The target is a MIP18 family-like domain-containing protein: MDFFKIIQTIESVQHPAIATSLVNLGILQDIDFEDNTVKATFVWPFANIPIKDQLINSVKAPLENMGLNFEYDERIMDEAEREKFLELEKKYWKGGPAACGA

The starting nanobody, numbered sequentially along its chain, is: QVQLVESGGGLVQAGGSLRLSCAASGFKTDKVIVAWFRRAPGKEREFVAAINNAGTITFYTDSVKGRFTISRDHAKNTVSLQMNSLRPEDTAVYYCAAREYDPRTGENYYYWGQGTRVTVSA

The two are predicted to dock like this:
Amino acid sequence: MDFFKIIQTIESVQHPAIATSLVNLGILQDIDFEDNTVKATFVWPFANIPIKDQLINSVKAPLENMGLNFEYDERIMDEAEREKFLELEKKYWKGGPAACGA
Amino acid sequence: QVQLVESGGGLVQAGGSLRLSCAASGFKTDKVIVAWFRRAPGKEREFVAAINNAGTITFYTDSVKGRFTISRDHAKNTVSLQMNSLRPEDTAVYYCAAREYDPRTGENYYYWGQGTRVTVSA
Repeated sequence: MDFFKIIQTIESVQHPAIATSLVNLGILQDIDFEDNTVKATFVWPFANIPIKDQLINSVKAPLENMGLNFEYDERIMDEAEREKFLELEKKYWKGGPAACGA
Repeated sequence: QVQLVESGGGLVQAGGSLRLSCAASGFKTDKVIVAWFRRAPGKEREFVAAINNAGTITFYTDSVKGRFTISRDHAKNTVSLQMNSLRPEDTAVYYCAAREYDPRTGENYYYWGQGTRVTVSA
């Protein structure tokens, strides 16, 4: 079991629209490992995020490709977490995909 | 050059605490994960705990969860393992290890310290 590779894989997962990782955004927290299973919590900035399944799969797929199981819980960000998320979103937003069609 | 230097090992009674430190410096990238491994007499070396550079991901082997805490101090370039509620089965040589990833080449570089002995007496 290469725990270095597992941790690197998780921390490397980028948000599709924000130029930083899900971990740095606070979307993925409480990351733990037990037996052959990575456990984590998705912490959503809002109750209705249209890309939840895409974000979940962006973590799940690479871990399953390494032969690991992935289990997760979900919750909503508190006010402080959301404020930090919004600051990071503004700072790292990948630049006007609506404006340039990217 | 990368250097890993462990300290803090020693003899302690069961139920006691020790704090191990790893001075970890000289990396060329920030894609670094530092870990503690241990090797008990007659056993294979096993993973204990790991922490990424940002300190946002920590992993622990099941037998130490709730008792050991890995942390890092960027100002001192150290990674620490706080070991509480120690048991005789925690007796081992503890090794600091690191994996540096170079995203430009896709290469992984592994580094190991010399180890520090921890003995937990009944």

All structures and outcomes described here are computed predictions, and no binding has been measured.

## Round 1: V34M + Y101Q

V34M + Y101Q is predicted to bind better than the starting design and becomes the reference, the best design so far. In CDR3, Y101 packs against target Q8, whereas the amide of Q101 forms a hydrogen bond with it. In CDR1, V34 only grazes target F4, and M34 makes no lasting contact. The hydrogen bond may explain the gain, but neither mutation is tested alone.

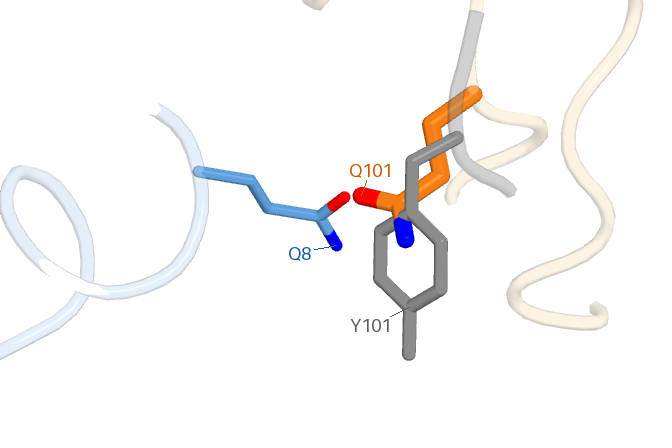
Y101Q beside target Q8, with the old side chain in gray, the new one in orange and the target residue in blue. These views use one predicted model apiece and draw its polar contacts as dashes; the discussion ignores those that don't recur across predictions.

## Round 2: K31H + R99K

K31H + R99K is superior by the score, and both mutations are carried forward. Position 31 in CDR1 has no stable contact before or after. In CDR3, K99 does what R99 did, lying against target F4 and Q8 and hydrogen bonding to Q8. These unchanged contacts leave the improvement unexplained.

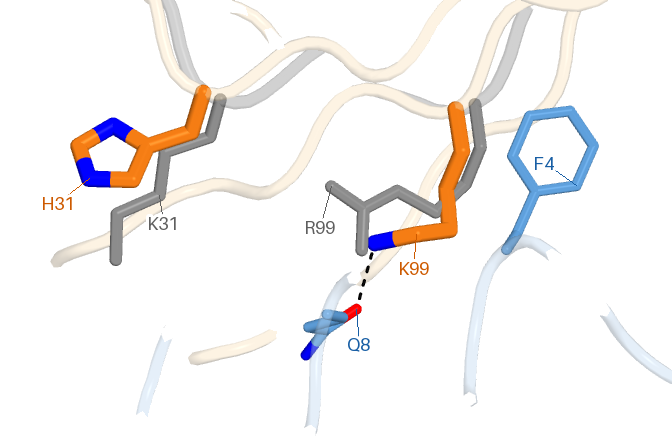
R99K and K31H, shown with target F4 and Q8.

## Round 3: A54G + K99R

A54G + K99R is predicted to bind worse, so the reference stands. The restored arginine keeps the contact with target F4 and the hydrogen bond to Q8, but lacks the lysine's packing against Q8. Position 54 does not engage the target in either form, although glycine could loosen CDR2. Either change might be responsible.

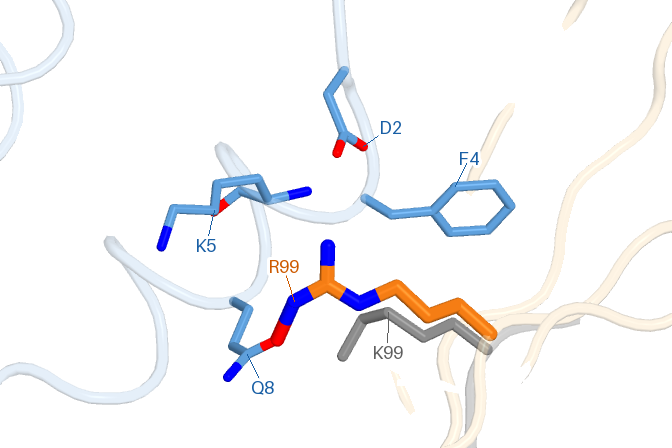
K99R with target D2, F4, K5 and Q8.

## Round 4: I33L + I57L

By the score, I33L + I57L is far inferior and is discarded. In the reference, I33 of CDR1 rests on target F4, I7 and Q8, while I57 of CDR2 meets target I7, I10, E11 and I31. The variant cannot be placed reliably on the target. Leucine preserves size and hydrophobicity but moves the side-chain branch, which suggests that shape matters at one or both positions.

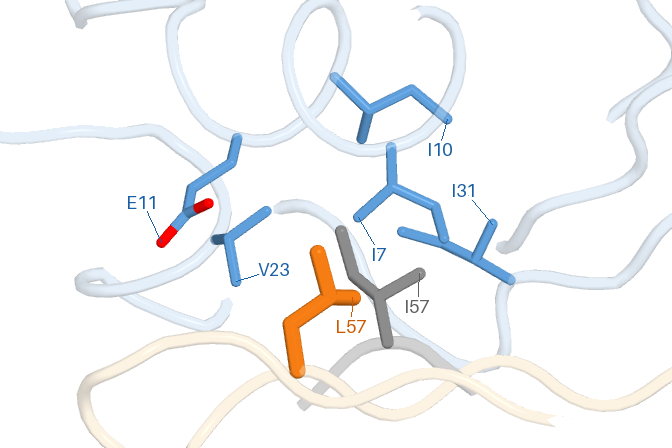
I57L with target I7, I10, E11, V23 and I31.

## Round 5: A50K + I57W

With A50K + I57W, predicted binding is much worse, and neither mutation is kept. Both lie in CDR2, where A50 lightly touches target I7, and I57 fits against target I7, I10, E11 and I31. No dependable binding mode emerges for the variant. A charge beside a hydrophobic surface and a bulky indole replacing isoleucine are both plausible causes.

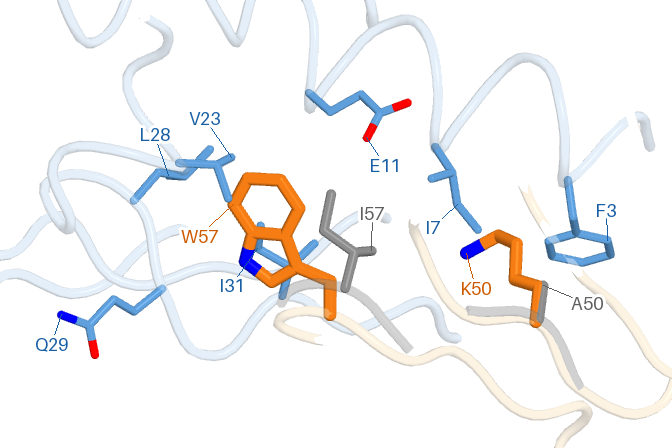
I57W and A50K laid onto the earlier design's pose, with target residues including F3, I7, E11 and I31.

## Round 6: I33L + N52Q

I33L + N52Q is predicted to bind far worse and is dropped. Binder I33 covers target F4, I7 and Q8, and N52 in CDR2 hydrogen bonds to target E11; the variant's placement is too uncertain to assign contacts. I33L is shared with round 4, which makes it a suspect, but the longer glutamine could equally misplace the amide that meets E11.

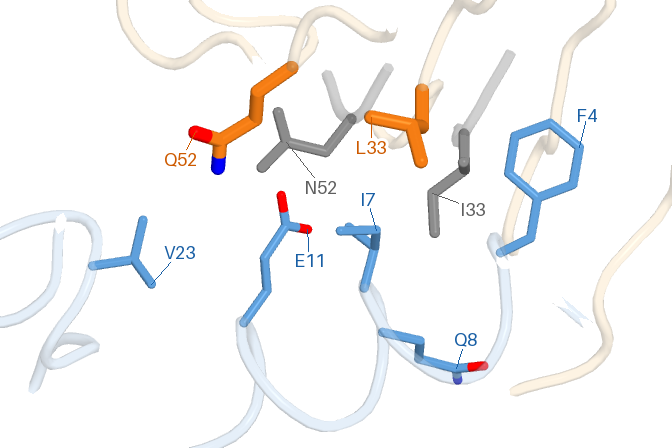
I33L and N52Q with target F4, I7, Q8, E11 and V23.

## Round 7: A50I + Q101Y

A50I + Q101Y is superior by the score and becomes the reference. Where A50 scarcely reached target I7, I50 packs against target F3, F4 and I7. Binder Q101 by now only brushes target Q8, as does the restored tyrosine. Nearby, N52 gains packing against target E11, while T56 loses its packing with target V23, and I57 with target I10 and E11. Filling hydrophobic space at position 50 is the likelier source of the gain, though the pairing prevents firm attribution.

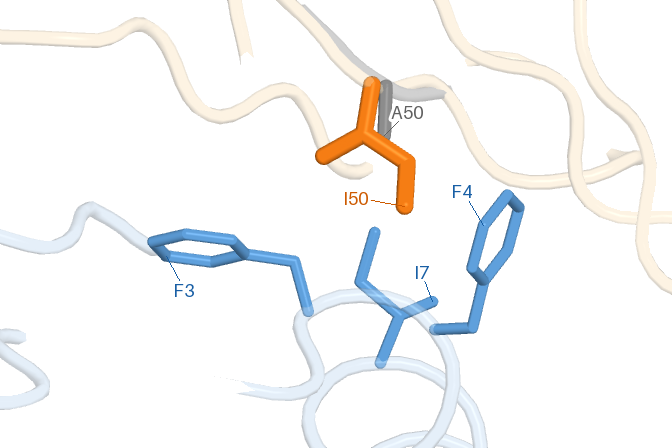
A50I with target F3, F4 and I7.

## Round 8: K99N

K99N is predicted to bind better and is carried forward. Like the lysine, N99 lies against target F4 and hydrogen bonds to target Q8. In addition, binder N108 now forms its own hydrogen bond to Q8. A shorter, neutral side chain may let CDR3 settle more closely around this glutamine.

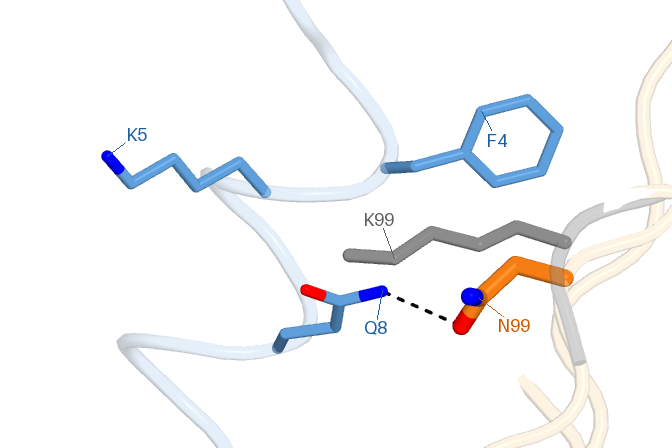
K99N with target F4, K5 and Q8.

## Round 9: F59Y

F59Y is inferior by the score and is not adopted. In CDR2, F59 spans target F3, I6, I7, I31, D32 and F33. Y59 retains packing only with target F3 and F33, and hydrogen bonds to the latter's backbone. Binder K65 loses its bond to that backbone, and N99 and N108 lose theirs to target Q8, although Y101 gains packing there. Accommodating the hydroxyl appears to disturb polar contacts across the interface.

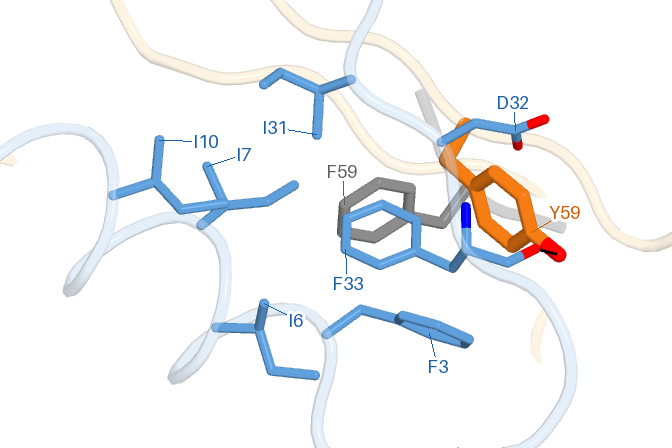
F59Y with target F3, I6, I7, I10, I31, D32 and F33.

## Round 10: Y110L

Y110L leaves predicted binding about the same, and the reference keeps tyrosine. Both side chains at this CDR3 position sit against target F4. The contact seems to need hydrophobic surface, with no particular requirement for the ring or its hydroxyl.

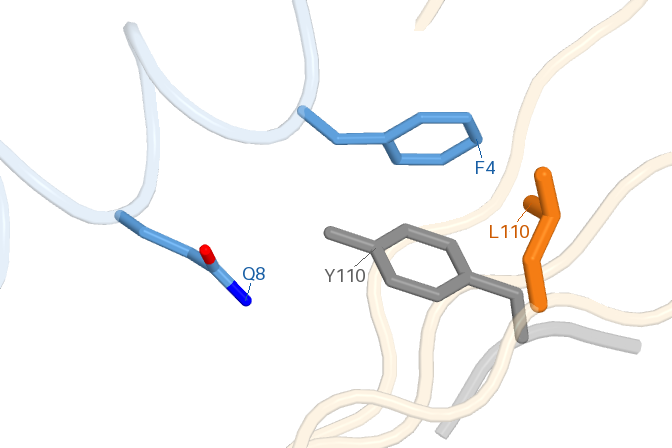
Y110L with target F4 and Q8.

## Round 11: N52R + T56Y

N52R + T56Y is far inferior by the score and is set aside. In the reference, N52 both hydrogen bonds to and packs against target E11, while T56 just reaches target V23. The variant has no trustworthy pose. Arginine could in principle pair with glutamate, but these larger side chains may not fit between CDR2 and the target.

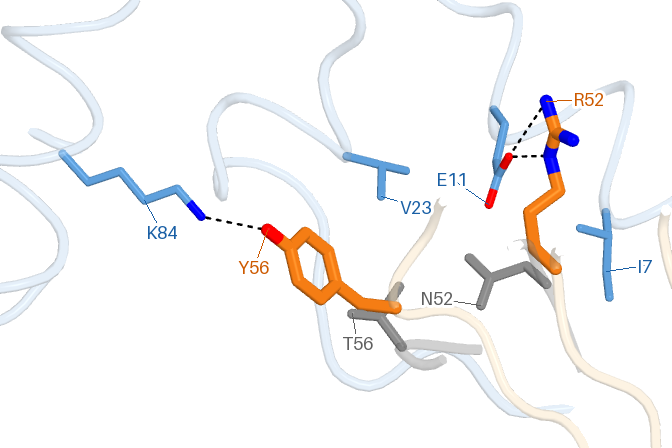
N52R and T56Y with target I7, E11, V23 and K84.

## Round 12: F59I

F59I is level with the reference by the score, so F59 stays. Of the ring's partners, I59 keeps only target F3 and I31, while binder I57 gains contact with target V23. A smaller hydrophobic residue thus appears sufficient. This suggests that tyrosine's penalty in round 9 owes more to its hydroxyl than to reduced packing alone.

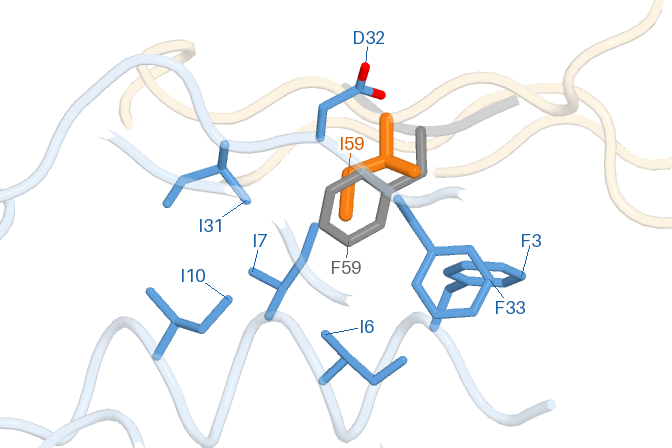
F59I with target F3, I6, I7, I10, I31, D32 and F33.

## Round 13: I50F + A97N

I50F + A97N is predicted to bind much worse and is rejected. F50 keeps target F3 and I7 but exchanges target F4 for F33, and binder F59 loses its packing with target I6, I7 and I31. In CDR3, position 97 only skims target F4 before and after. The new ring may crowd F59, though a polar residue at the normally inward-facing or sheltered position 97 could also be costly.

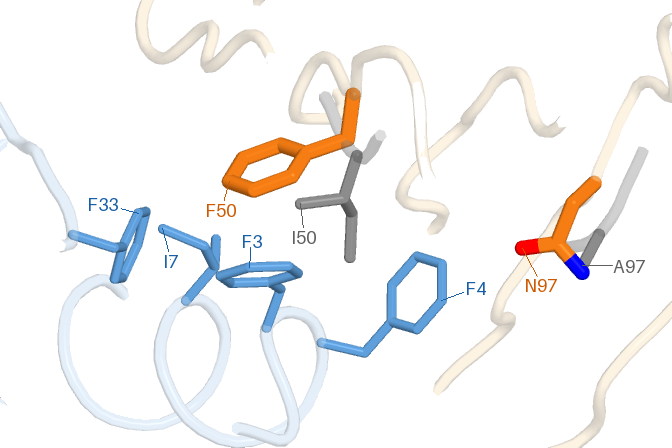
I50F and A97N with target F3, F4, I7 and F33.

## Round 14: K28T + T58K

K28T + T58K makes no appreciable difference to the score and is not retained. Position 28 in CDR1 has no persistent contact in either form, and position 58 in CDR2 remains at the margin of target I31 and D32. The new lysine forms no salt bridge with that aspartate, consistent with the neutral result.

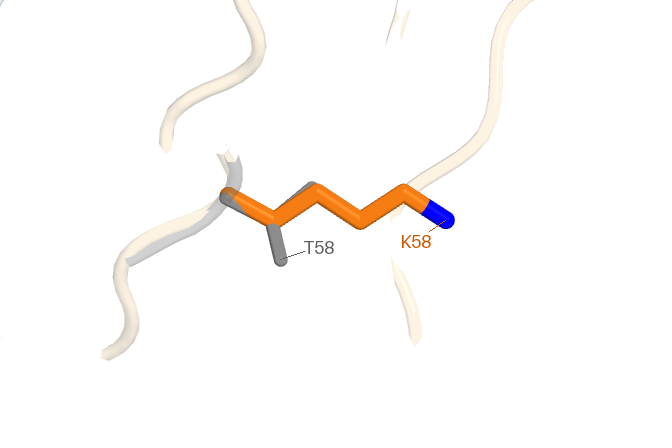
T58K, with no target residue near enough to be drawn.

## Round 15: I33V + A98S

I33V + A98S is predicted to bind about as well as the reference, which is unchanged. V33 preserves the isoleucine's contacts with target F4 and I7, perhaps because both residues branch at the β-carbon. In CDR3, S98 is as marginal to target F4 as A98 was. Binder N99 loses its hydrogen bond to target Q8 without an evident net cost.

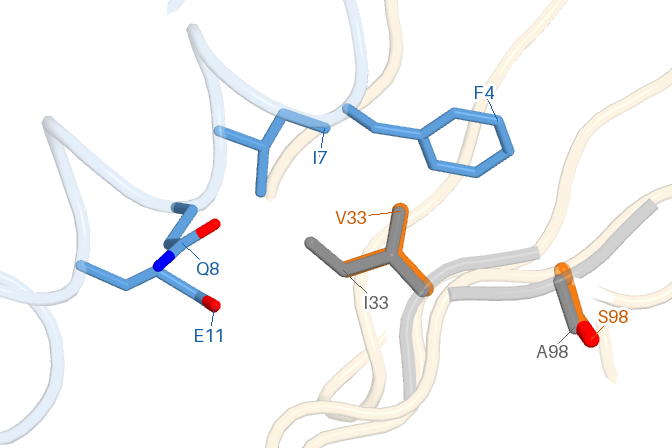
I33V and A98S with target F4, I7, Q8 and E11.

## Round 16: N52Y

By the score, N52Y is far inferior, and asparagine stays. The mutation removes the small amide that hydrogen bonds to and rests against target E11, and the complex can no longer be modelled with confidence. This single change shows that position 52 is sensitive in itself. Glutamine, arginine and tyrosine are all larger than asparagine, so limited room would fit every result here.

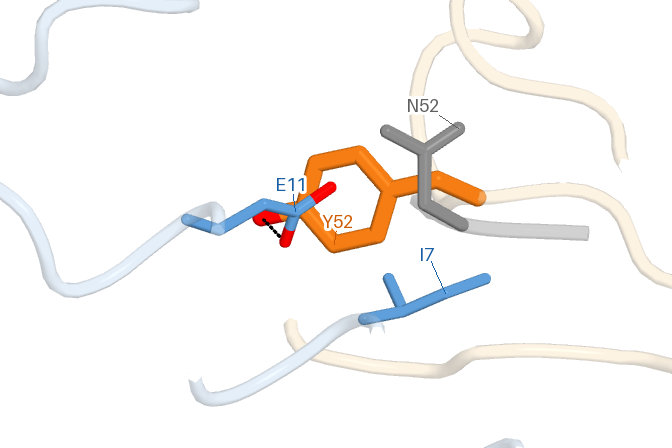
N52Y with target I7 and E11.

## Round 17: I33F

I33F is predicted to bind far worse and is not kept. The ring retains target F4 and I7 and extends to Q8 and E11; binder N52 also gains contact with target I7, and I57 with target V23. However, F59 loses its packing with target F3, and N99 and N108 lose their hydrogen bonds to target Q8. The extra bulk probably shifts the interface, adding local contacts at the expense of the overall fit.

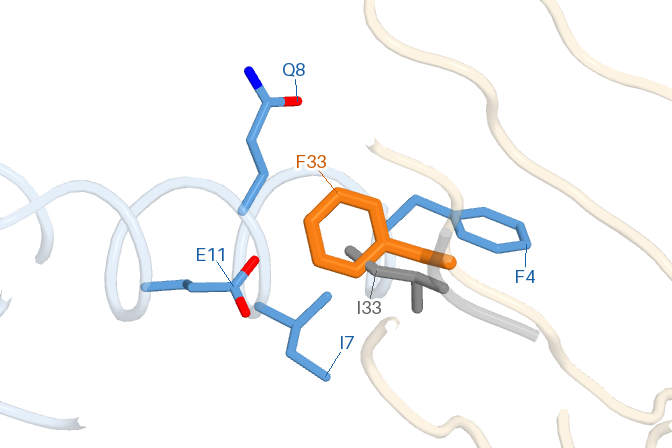
I33F with target F4, I7, Q8 and E11.

## The final design and the target's preferences

The best design overall is the reference established in round 8: QVQLVESGGGLVQAGGSLRLSCAASGFKTDHVIMAWFRRAPGKEREFVAIINNAGTITFYTDSVKGRFTISRDHAKNTVSLQMNSLRPEDTAVYYCAANEYDPRTGENYYYWGQGTRVTVSA

It carries K31H + V34M + A50I + R99N relative to the start, position 101 having returned to tyrosine. It is predicted to bind far better than the starting nanobody, and its interface is modelled with confidence.

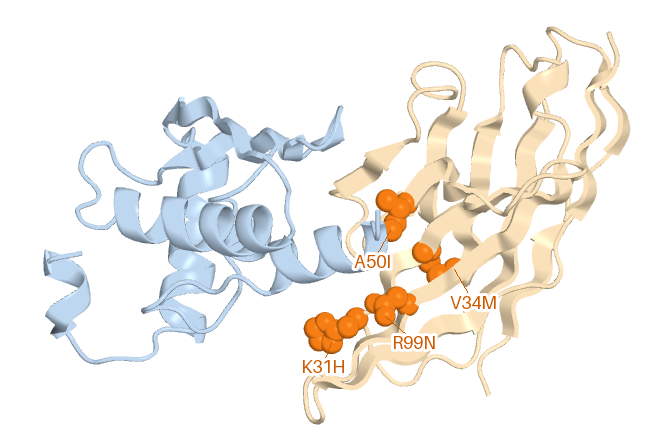
The final complex, with the target in pale blue, the binder in pale orange and side chains that differ from the start as orange spheres.

The predictions favor closely fitted hydrophobic cover over the target's helical F3, F4 and I7. Binder I33 and I50 supply it, supported by A35, F37 and Y110 against target F4 and by F47 against target F3. Binder I57 and F59 extend this surface to target I31, and F59 reaches the adjoining strand. Medium-sized, β-branched side chains suit positions 33, 50 and 57. Valine is tolerated at 33, as are isoleucine at 59 and leucine at 110.

Around this core, the predictions favor short amides: N52 facing target E11, and N99 and N108 facing target Q8. Framework K65 adds a hydrogen bond to the backbone of target F33.

They disfavor aromatic bulk at binder positions 33 and 52 and a hydroxyl on the ring at 59. Lysine or phenylalanine at 50, leucine at 33, leucine or tryptophan at 57, and glutamine or arginine at 52 also appear best avoided, although each is tested only alongside another mutation.